A nanobody against the ribonuclease P protein of Micrococcales

An aspartate sits where a helix of the target gives way to a loop, with a second helix close by. The target is the protein component of ribonuclease P from Micrococcales, possibly a single domain of it, and the binder is a nanobody. Every complex here is a model, and every binding outcome is a prediction drawn from those models.

The target sequence is MLRGSRDGRRRRRAGTPFLVVHVSVPAVSATDDASSPCPRVGLVVSRAVGNAVVRNRTSRRLRSLVRERLKDLPDGTDLVVRALPPAAAASTQQLAGALDEGLARVMERVA

The starting nanobody is QVQLVESGGGLVQPGRSLRLSCAASGYSISTKSMAWYRQAPGKQRELVASISVYGKTKYADSVKGRFTISRDNGKNTVYLQMNSLKPEDTAVYYCNVDGSDYWGQGTQVTVSS

This is the structural model for those sequences.
């Protein structure tokens, strides 16, 4: 398991039944407020999740859930959420729970 | 049932350091935002520092660069490292969960020559 990079960034991932959460954070917690970047987010919803309609809906649902959590992410965080095929049929509550579980696991480990 | 216990206060000279601890019992802090507040005699309680569930920190301007909030979810504890203490930092310090109405007894910090 990777603990981080040579340049000091720490990377972790956590899988759930519906999605995989990947994070990368700076190793140093001291930040310059004027130069600190906002969290950056990417979503990955592959063809394995479904057709274009299913993928677009899944992407919109995950984007909304991630947006609600951005305020809690440290500056400099890169977050990628990859949907797994079961995400297409999951309730919003299931997706939110999986996202929260995944984030809790990765953020504890990079701290 | 739910308790927050602050410790680590004391009397120190200006320029010295103290580390405060806030031990929680009755619930897990791992899903909670936590904060330190302080209250000097005759003044309103003020926010000193906060830390989100995922580690994002904020500080009052008066303490930026001198104080550091941290959390250890495994020990169910939040810390406040206070460096370069000034007489103006004299207060009772309290920890708090998600801005709740629950407050413990706090821990006294006195910075005096």
């Amino acid at each position: 398991m990777l603990r981080g990079s040579r340049d000091g960034r720490r990377r972790r991932r956590a899988g759930t039944p519906f999605l995989v959460v990947h994070v990368s954070v700076p190793a140093v917690s001291a930040t310059d407020d004027a130069s600190s970047p906002c969290p950056r987010v990417g979503l990955v919803v592959s063809r394995a999740v479904g057709n274009a309609v299913v993928r677009n809906r899944t992407s919109r649902r995950l984007r909304s859930l991630v947006r609600e959590r951005l305020k809690d992410l440290p500056d400099g965080t890169d977050l990628v959420v990859r949907a797994l095929p079961p995400a297409a049929a999951a309730s919003t509550q299931q997706l939110a729970g999986a996202l929260d579980e995944g984030l809790a696991r990765v953020m504890e480990r990079v701290a | 049932q739910v308790q927050l216990v602050e410790s680590g206060g004391g009397l120190v000279q200006p320029g010295r350091s103290l580390r405060l601890s806030c031990a929680a019992s009755g619930y897990s802090i791992s899903t909670k935002s936590m904060a330190w507040y302080r209250q000097a005699p005759g003044k309103q309680r003020e926010l000193v520092a906060s830390i989100s569930v995922y580690g994002k920190t904020k500080y009052a301007d008066s303490v930026k660069g001198r104080f550091t909030i941290s959390r250890d979810n495994g020990k169910n504890t939040v810390y406040l490292q206070m460096n370069s203490l000034k007489p103006e930092d004299t207060a009772v310090y309290y920890c708090n969960v998600d801005g709740s109405d629950y407050w413990g007894q706090g821990t006294q910090v006195t910075v005096s020559s």

Numbering runs sequentially along each chain and follows no antibody scheme. The aspartate is the target's D72, and the nanobody meets it with its CDR2 loop. Binder S52 hydrogen-bonds to its backbone, V53 rests against it, Y54 spreads over target D72, L73, L103, A104 and M107, and K56 lies along target L73 and P74. All substitutions are in the binder, and each variant is made from the current lead and compared with it.

Would you expect Y54F to destabilise the complex? Yes, it is likely destabilised. Phenylalanine keeps the ring and gives up only the hydroxyl, yet the variant has no reliable modelled position on the target. The tyrosine makes no hydrogen bond to the target in the starting model, so its contacts do not explain the loss.

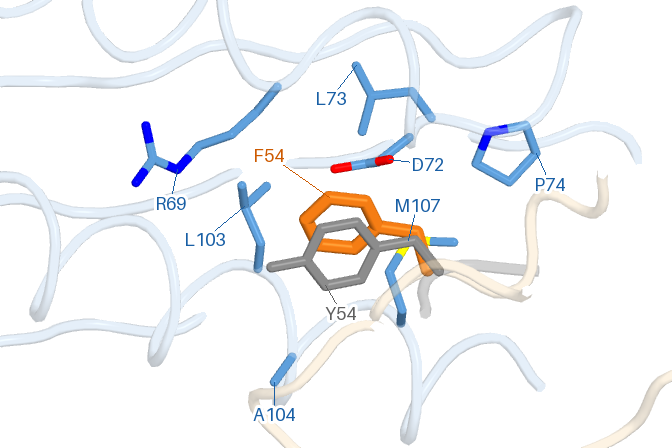
Y54F near target D72, L73, L103 and M107, with the old side chain in gray, the new one in orange and target residues in blue. The close-ups each come from a single predicted structure, whose polar contacts are dashed; a bond that most other predictions lack is treated as absent in the text.

Should the K56G variant bind worse than the current lead? Yes, it is predicted to. Glycine removes the long side chain that lies along target L73 and P74 and makes CDR2 more flexible. Either change might explain why the model cannot settle on a placement.

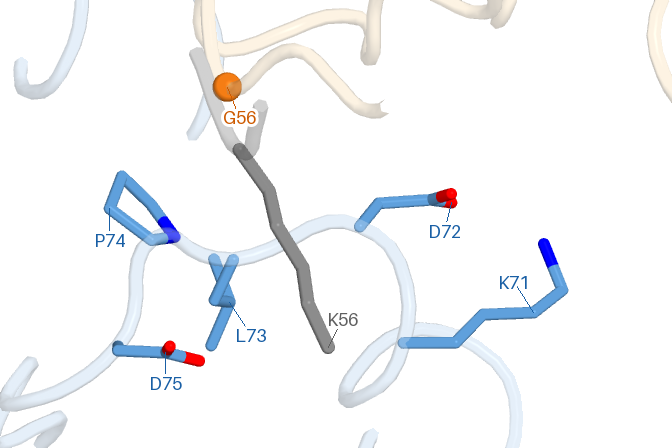
K56G beside target L73, P74 and D75.

Which direction does binding move with M34L+K56A? Downward, by prediction, and the docking is again uncertain. Binder M34, in CDR1, has no lasting contact with the target, while alanine at 56 is probably too short to cover L73 and P74. That makes K56A the likelier cause, though the pair cannot be separated.

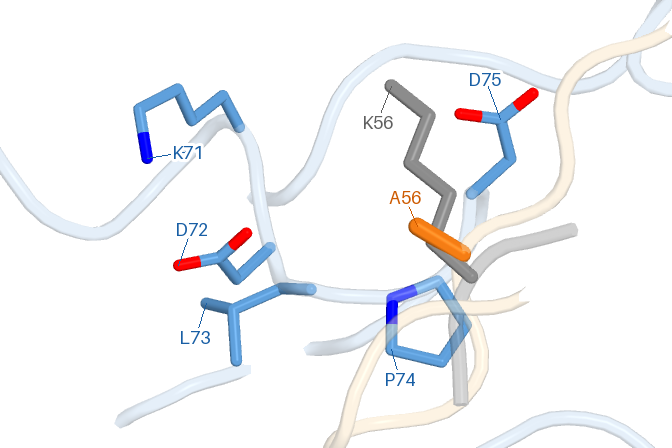
K56A beside target L73, P74 and D75.

Is it true that S52Y+Y54L would leave binding unaffected? No, predicted binding drops, and no dependable complex emerges. A bulky ring replaces the small serine bonded to the target's D72 backbone, while leucine replaces the broad ring at 54. Crowding at one position or lost coverage at the other could be responsible.

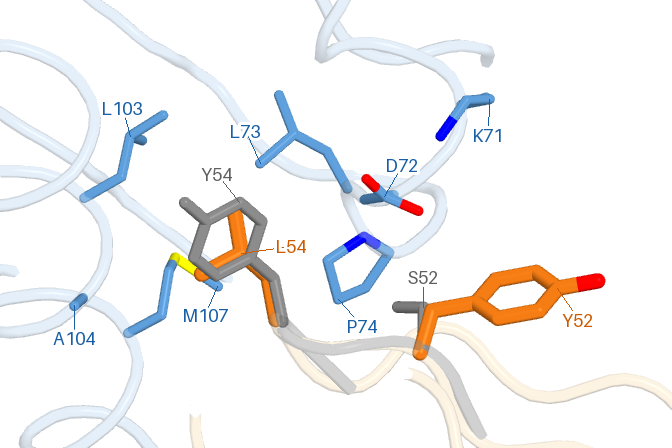
S52Y+Y54L laid onto the earlier design's pose, near target D72, L73, L103 and M107.

Would Y54V make this nanobody worse or better at binding? Worse, the prediction says, with its position on the target unresolved. Valine is hydrophobic but short, and it presumably cannot span from target D72 and L73 across to the second helix as tyrosine does. The starting design remains the current lead.

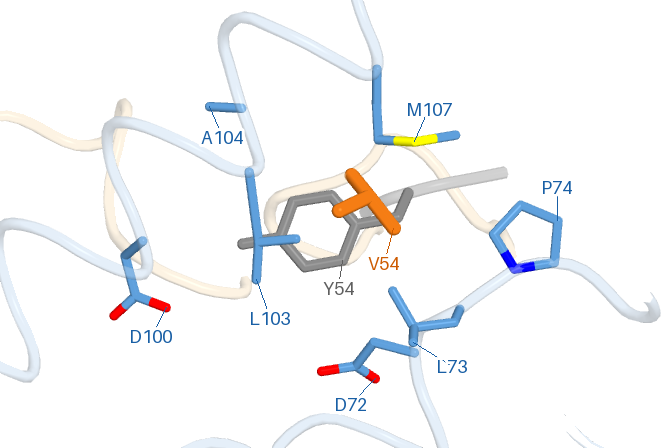
Y54V facing target D72, L73, L103, A104 and M107.

Would swapping the current lead for the V53R variant improve our binder? Yes, it is a predicted improvement. Valine only rests against target D72, whereas arginine keeps that contact and adds a salt bridge. Binder Y54 also gains a contact with target R69 and a hydrogen bond to D100. The new arginine comes close to the like charge of R69, but the nearby acids seem to outweigh that. V53R is carried forward.

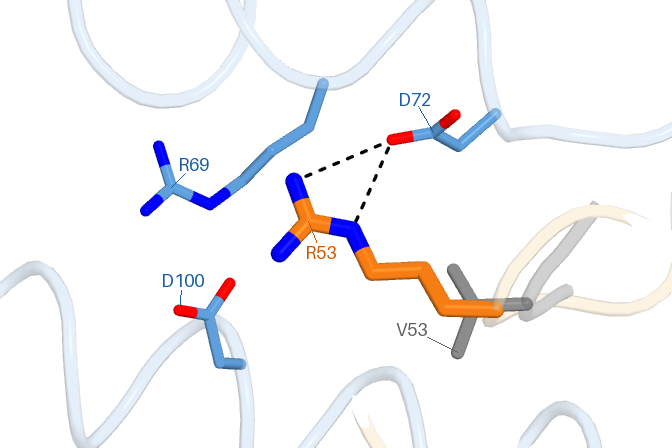
V53R among target R69, D72 and D100.

Would you expect S33N+Y54F to destabilise the complex? No, it is likely stabilised, and by a large margin. In CDR1, N33 just grazes target D72, where serine made no steady contact. F54 lies against target R69, D72, L73, D100 and L103, giving up the tyrosine's hydrogen bond and its contacts with A104 and M107. Binder R53 now bridges to both D72 and D100, while also nearing target K71, and K56 pairs with target D75.

Y54F alone fared worse in the starting design, so its effect may depend on R53 or N33, or the gain may come from N33. Neither substitution can claim the credit, and both enter the current lead.

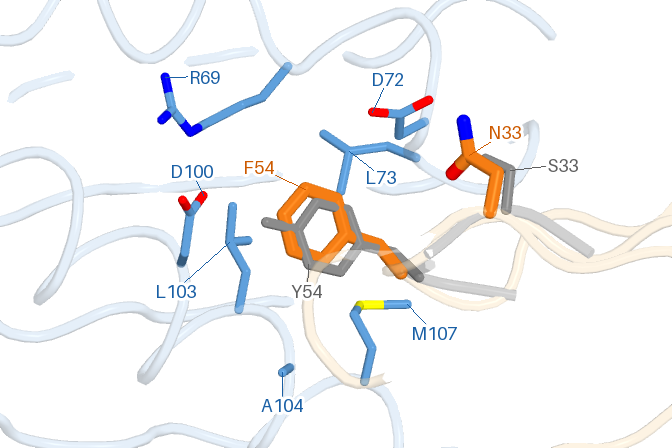
S33N+Y54F with target R69, D72, L73, D100 and L103.

Should the K56Y variant bind worse than the current lead? Yes, far worse, as modelled. Tyrosine still covers target D72, L73 and P74, but it cannot replace the lysine's salt bridge with D75, and binder R53 stops packing against D72. A new hydrogen bond from N33 to D72 and a contact between F54 and target M107 do not make up for it. Bulk alone seems insufficient at 56.

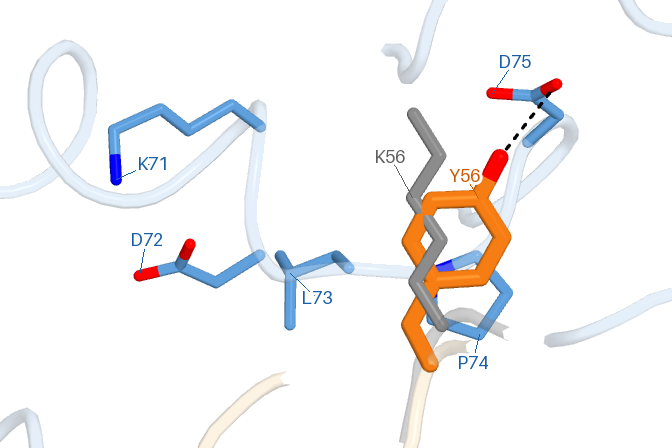
K56Y against target D72, L73, P74 and D75.

Which direction does binding move with K56D? Steeply downward in the prediction. Aspartate keeps the contacts with target L73 and P74 but loses both D72 and the bridge to D75. It also brings a negative charge near those two acids, which probably repel it. Once again, binder N33 gains a hydrogen bond to D72 while R53 loses its packing there.

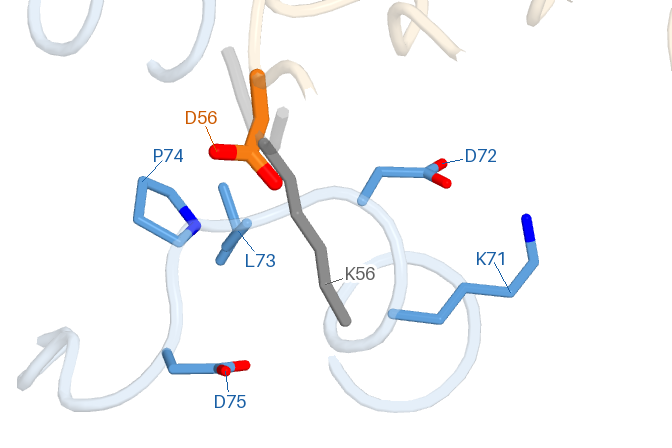
K56D near target D72, L73, P74 and D75.

Is it true that R53P would leave binding unaffected? No, computed binding drops sharply. Proline still touches target D72, but the salt bridges to D72 and D100 vanish, as does the one from binder K56 to target D75. F54 picks up target M107, to little apparent benefit. Lost charge pairing is a likely cause, and proline's rigid backbone may also distort the loop.

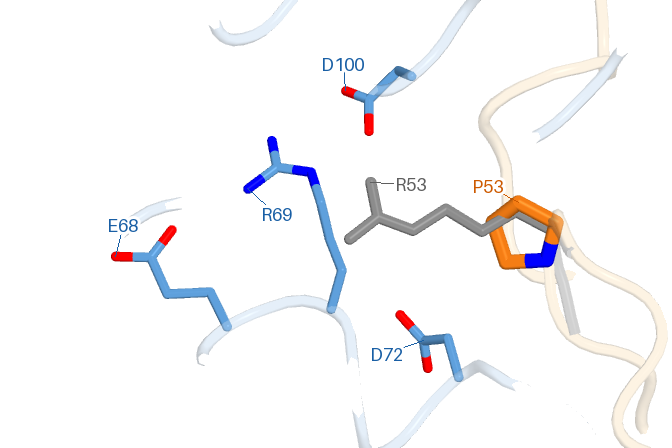
R53P near target R69, D72 and D100.

Would K56H make the nanobody worse or better at binding? Much worse, according to the model. Histidine retains target L73 and P74 but loses the contact with D72 and the bridge to D75. Shorter than lysine and mostly uncharged at neutral pH, it appears to offer neither the reach nor the charge that suits this spot.

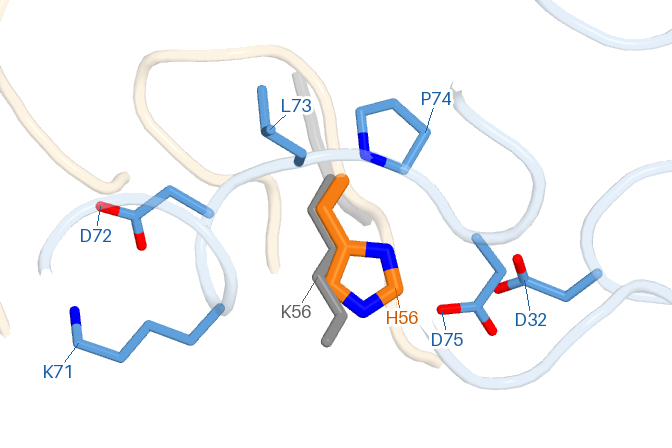
K56H near target D72, L73, P74 and D75.

Would swapping the current lead for the N33L variant improve our binder? No, it is a predicted setback. Asparagine only brushes target D72, and leucine makes no consistent contact at all. A polar amide may suit the edge of an acidic patch better than a hydrocarbon does, but so faint a contact explains little.

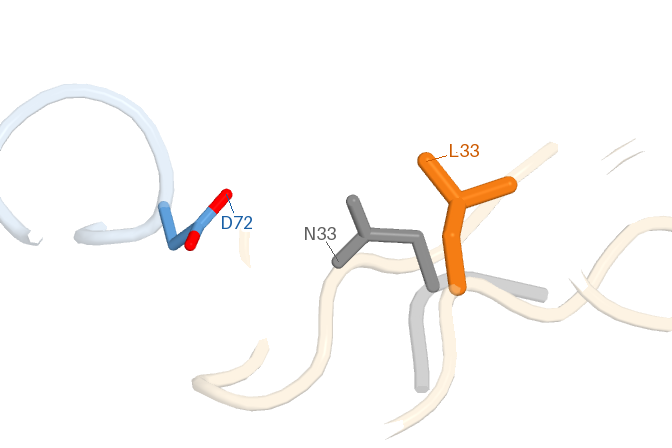
N33L near target D72.

Would you expect K56G to destabilise the complex now that R53, N33 and F54 are in place? Yes, it is likely destabilised, and severely. This time the model does place the nanobody, and it shows glycine scarcely meeting target D72, L73 and P74, with the D75 bridge gone. The gains elsewhere apparently do not make the lysine dispensable.

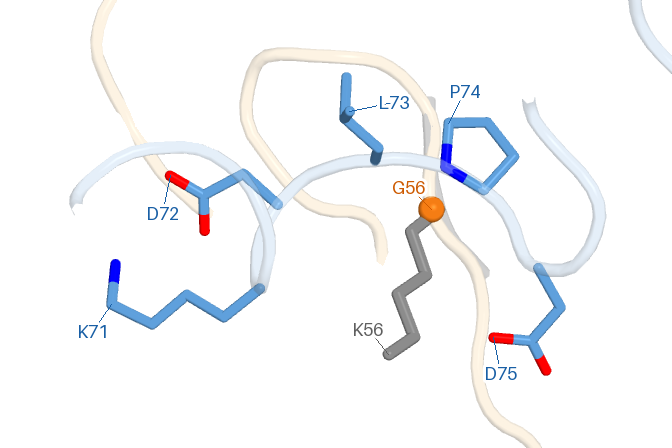
K56G with target K71, D72, L73, P74 and D75.

Should the R53F+F54Y variant bind worse than the current lead? Yes, it is expected to bind far worse, and it finds no convincing placement. Phenylalanine at 53 cannot form the arginine's bridges to target D72 and D100, while position 54 regains its hydroxyl. The missing charge is a plausible cause, but the two changes are not separated here.

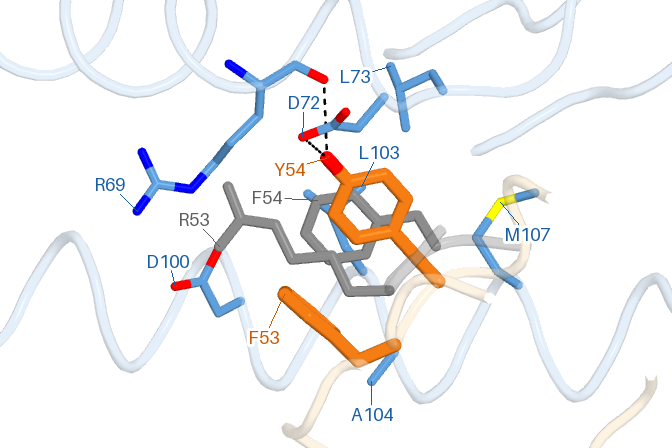
R53F+F54Y near target R69, D72, D100 and L103.

Which direction does binding move with G55W? Upward, by prediction. Glycine, in CDR2, hardly reaches target D72 and P74, whereas tryptophan lies across A104, M107, E108 and A111, along the second helix and just past its end. Covering this largely nonpolar surface probably accounts for the gain. Binder K56 adds a hydrogen bond to the backbone of target K71, though its D75 bridge no longer appears. The binder's own D72, a framework residue, sits near the like charge of target E108. G55W joins the current lead.

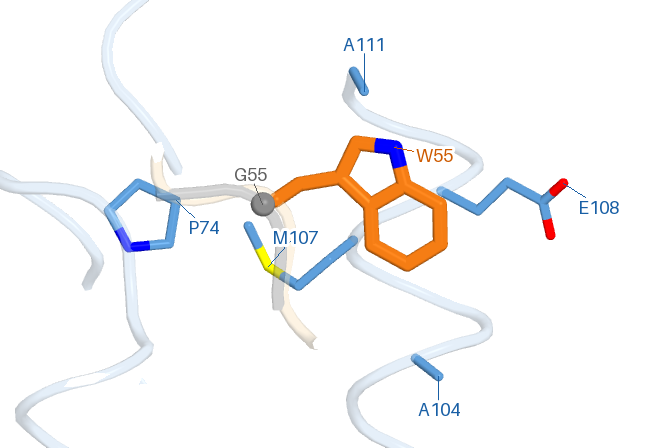
G55W with target A104, M107, E108 and A111.

Is it true that W55L would leave binding unaffected? No, predicted binding drops. Of the tryptophan's contacts, leucine keeps only target M107. Binder F54 gains target A104, and binder D72 is no longer close to target E108, but neither change compensates. The breadth of the indole ring seems to matter beyond simple hydrophobicity.

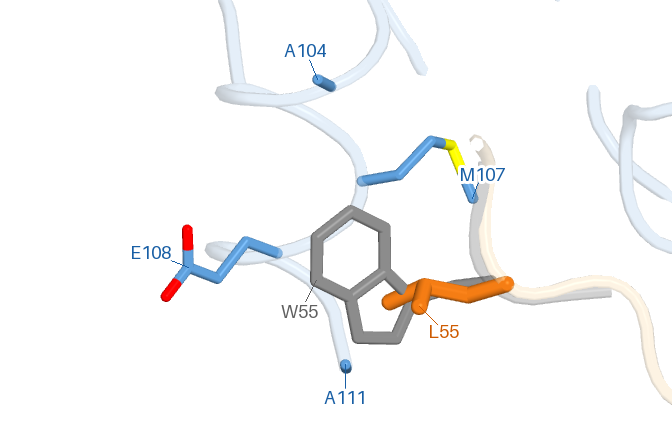
W55L facing target A104, M107, E108 and A111.

Would N33I+R53I make the nanobody worse or better at binding? Worse, as computed. I33 skims target D72 much as asparagine does. I53 rests against D72 but forms neither salt bridge, and binder F54 gains target A104. The loss agrees with the other results at 53, although N33L also cost something alone, so both substitutions may contribute.

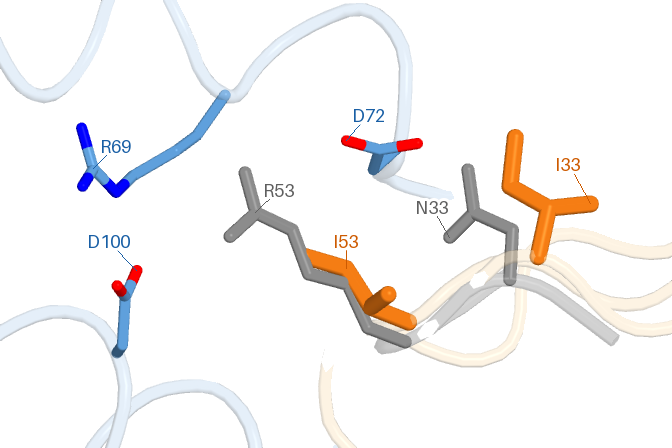
N33I+R53I near target R69, D72 and D100.

Would swapping the current lead for the W55R+K56V variant improve our binder? No, it is a large predicted setback. R55 makes only glancing contact with target A104 and forms no bridge to E108. V56 keeps target L73 and P74 but loses D72 and the hydrogen bond to the K71 backbone. Binder R53 also loses its packing on D72 and its bridge to D100. With so much of CDR2 disturbed, the blame cannot be divided.

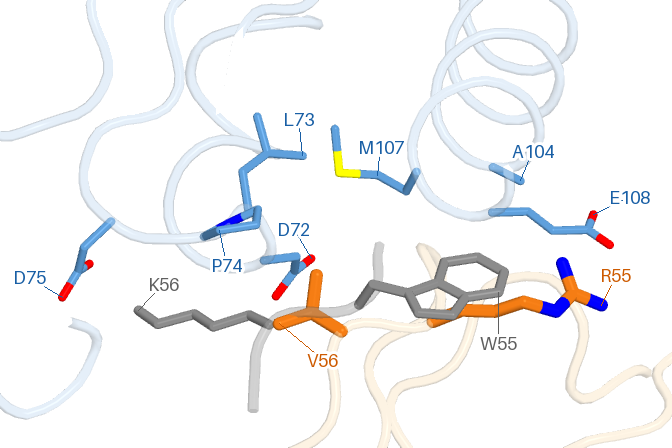
W55R+K56V with target D72, L73, P74, A104 and E108.

Would you expect S52G to destabilise the complex? Yes, it is likely destabilised. Serine sits against target D72 and hydrogen-bonds to its backbone, while glycine keeps no steady contact. Neighbouring binder R53 stops packing on D72 too, which suggests that the serine helps hold the loop in position.

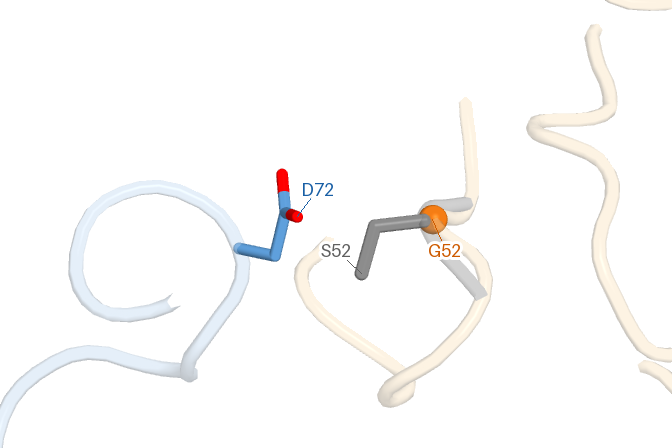
S52G beside target D72.

The best design overall is therefore the one carrying S33N+V53R+Y54F+G55W. It is predicted to bind far better than the starting nanobody, and its interface is modelled with confidence.

Its sequence is QVQLVESGGGLVQPGRSLRLSCAASGYSISTKNMAWYRQAPGKQRELVASISRFWKTKYADSVKGRFTISRDNGKNTVYLQMNSLKPEDTAVYYCNVDGSDYWGQGTQVTVSS

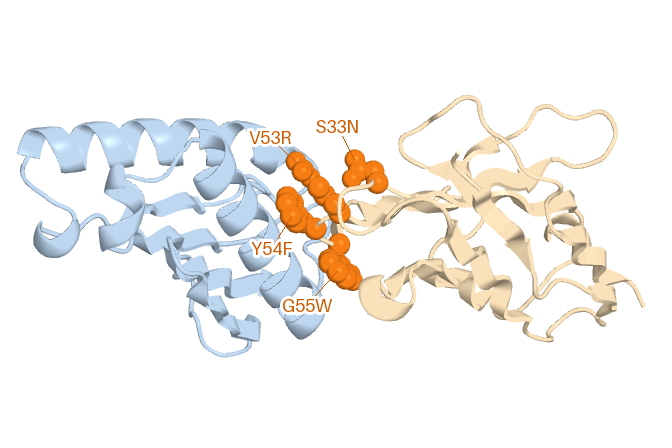
The whole final complex, with the target in pale blue, the binder in pale orange and the side chains that differ from the start as orange spheres.

What does this target want from a binder? The predictions favor an interface carried by CDR2 positions 52 to 56 and centred on target D72. They favor a small hydrogen-bonding serine at 52 for the D72 backbone, and arginine at 53 to pair with D72 and D100, even with target R69 and K71 nearby. Position 54 suits an aromatic ring against target L73 and L103, with phenylalanine favored only in the company of R53 and N33. Position 55 suits a broad tryptophan over target A104, M107, E108 and A111. At 56, the long, positive lysine that follows target K71 to P74 does better than every replacement tried, and at 33, on the margin, asparagine does better than leucine.

The predictions weigh against removing the side chain at 52, giving up the charge at 53, shrinking the rings at 54 or 55, and putting a short, neutral or acidic residue at 56.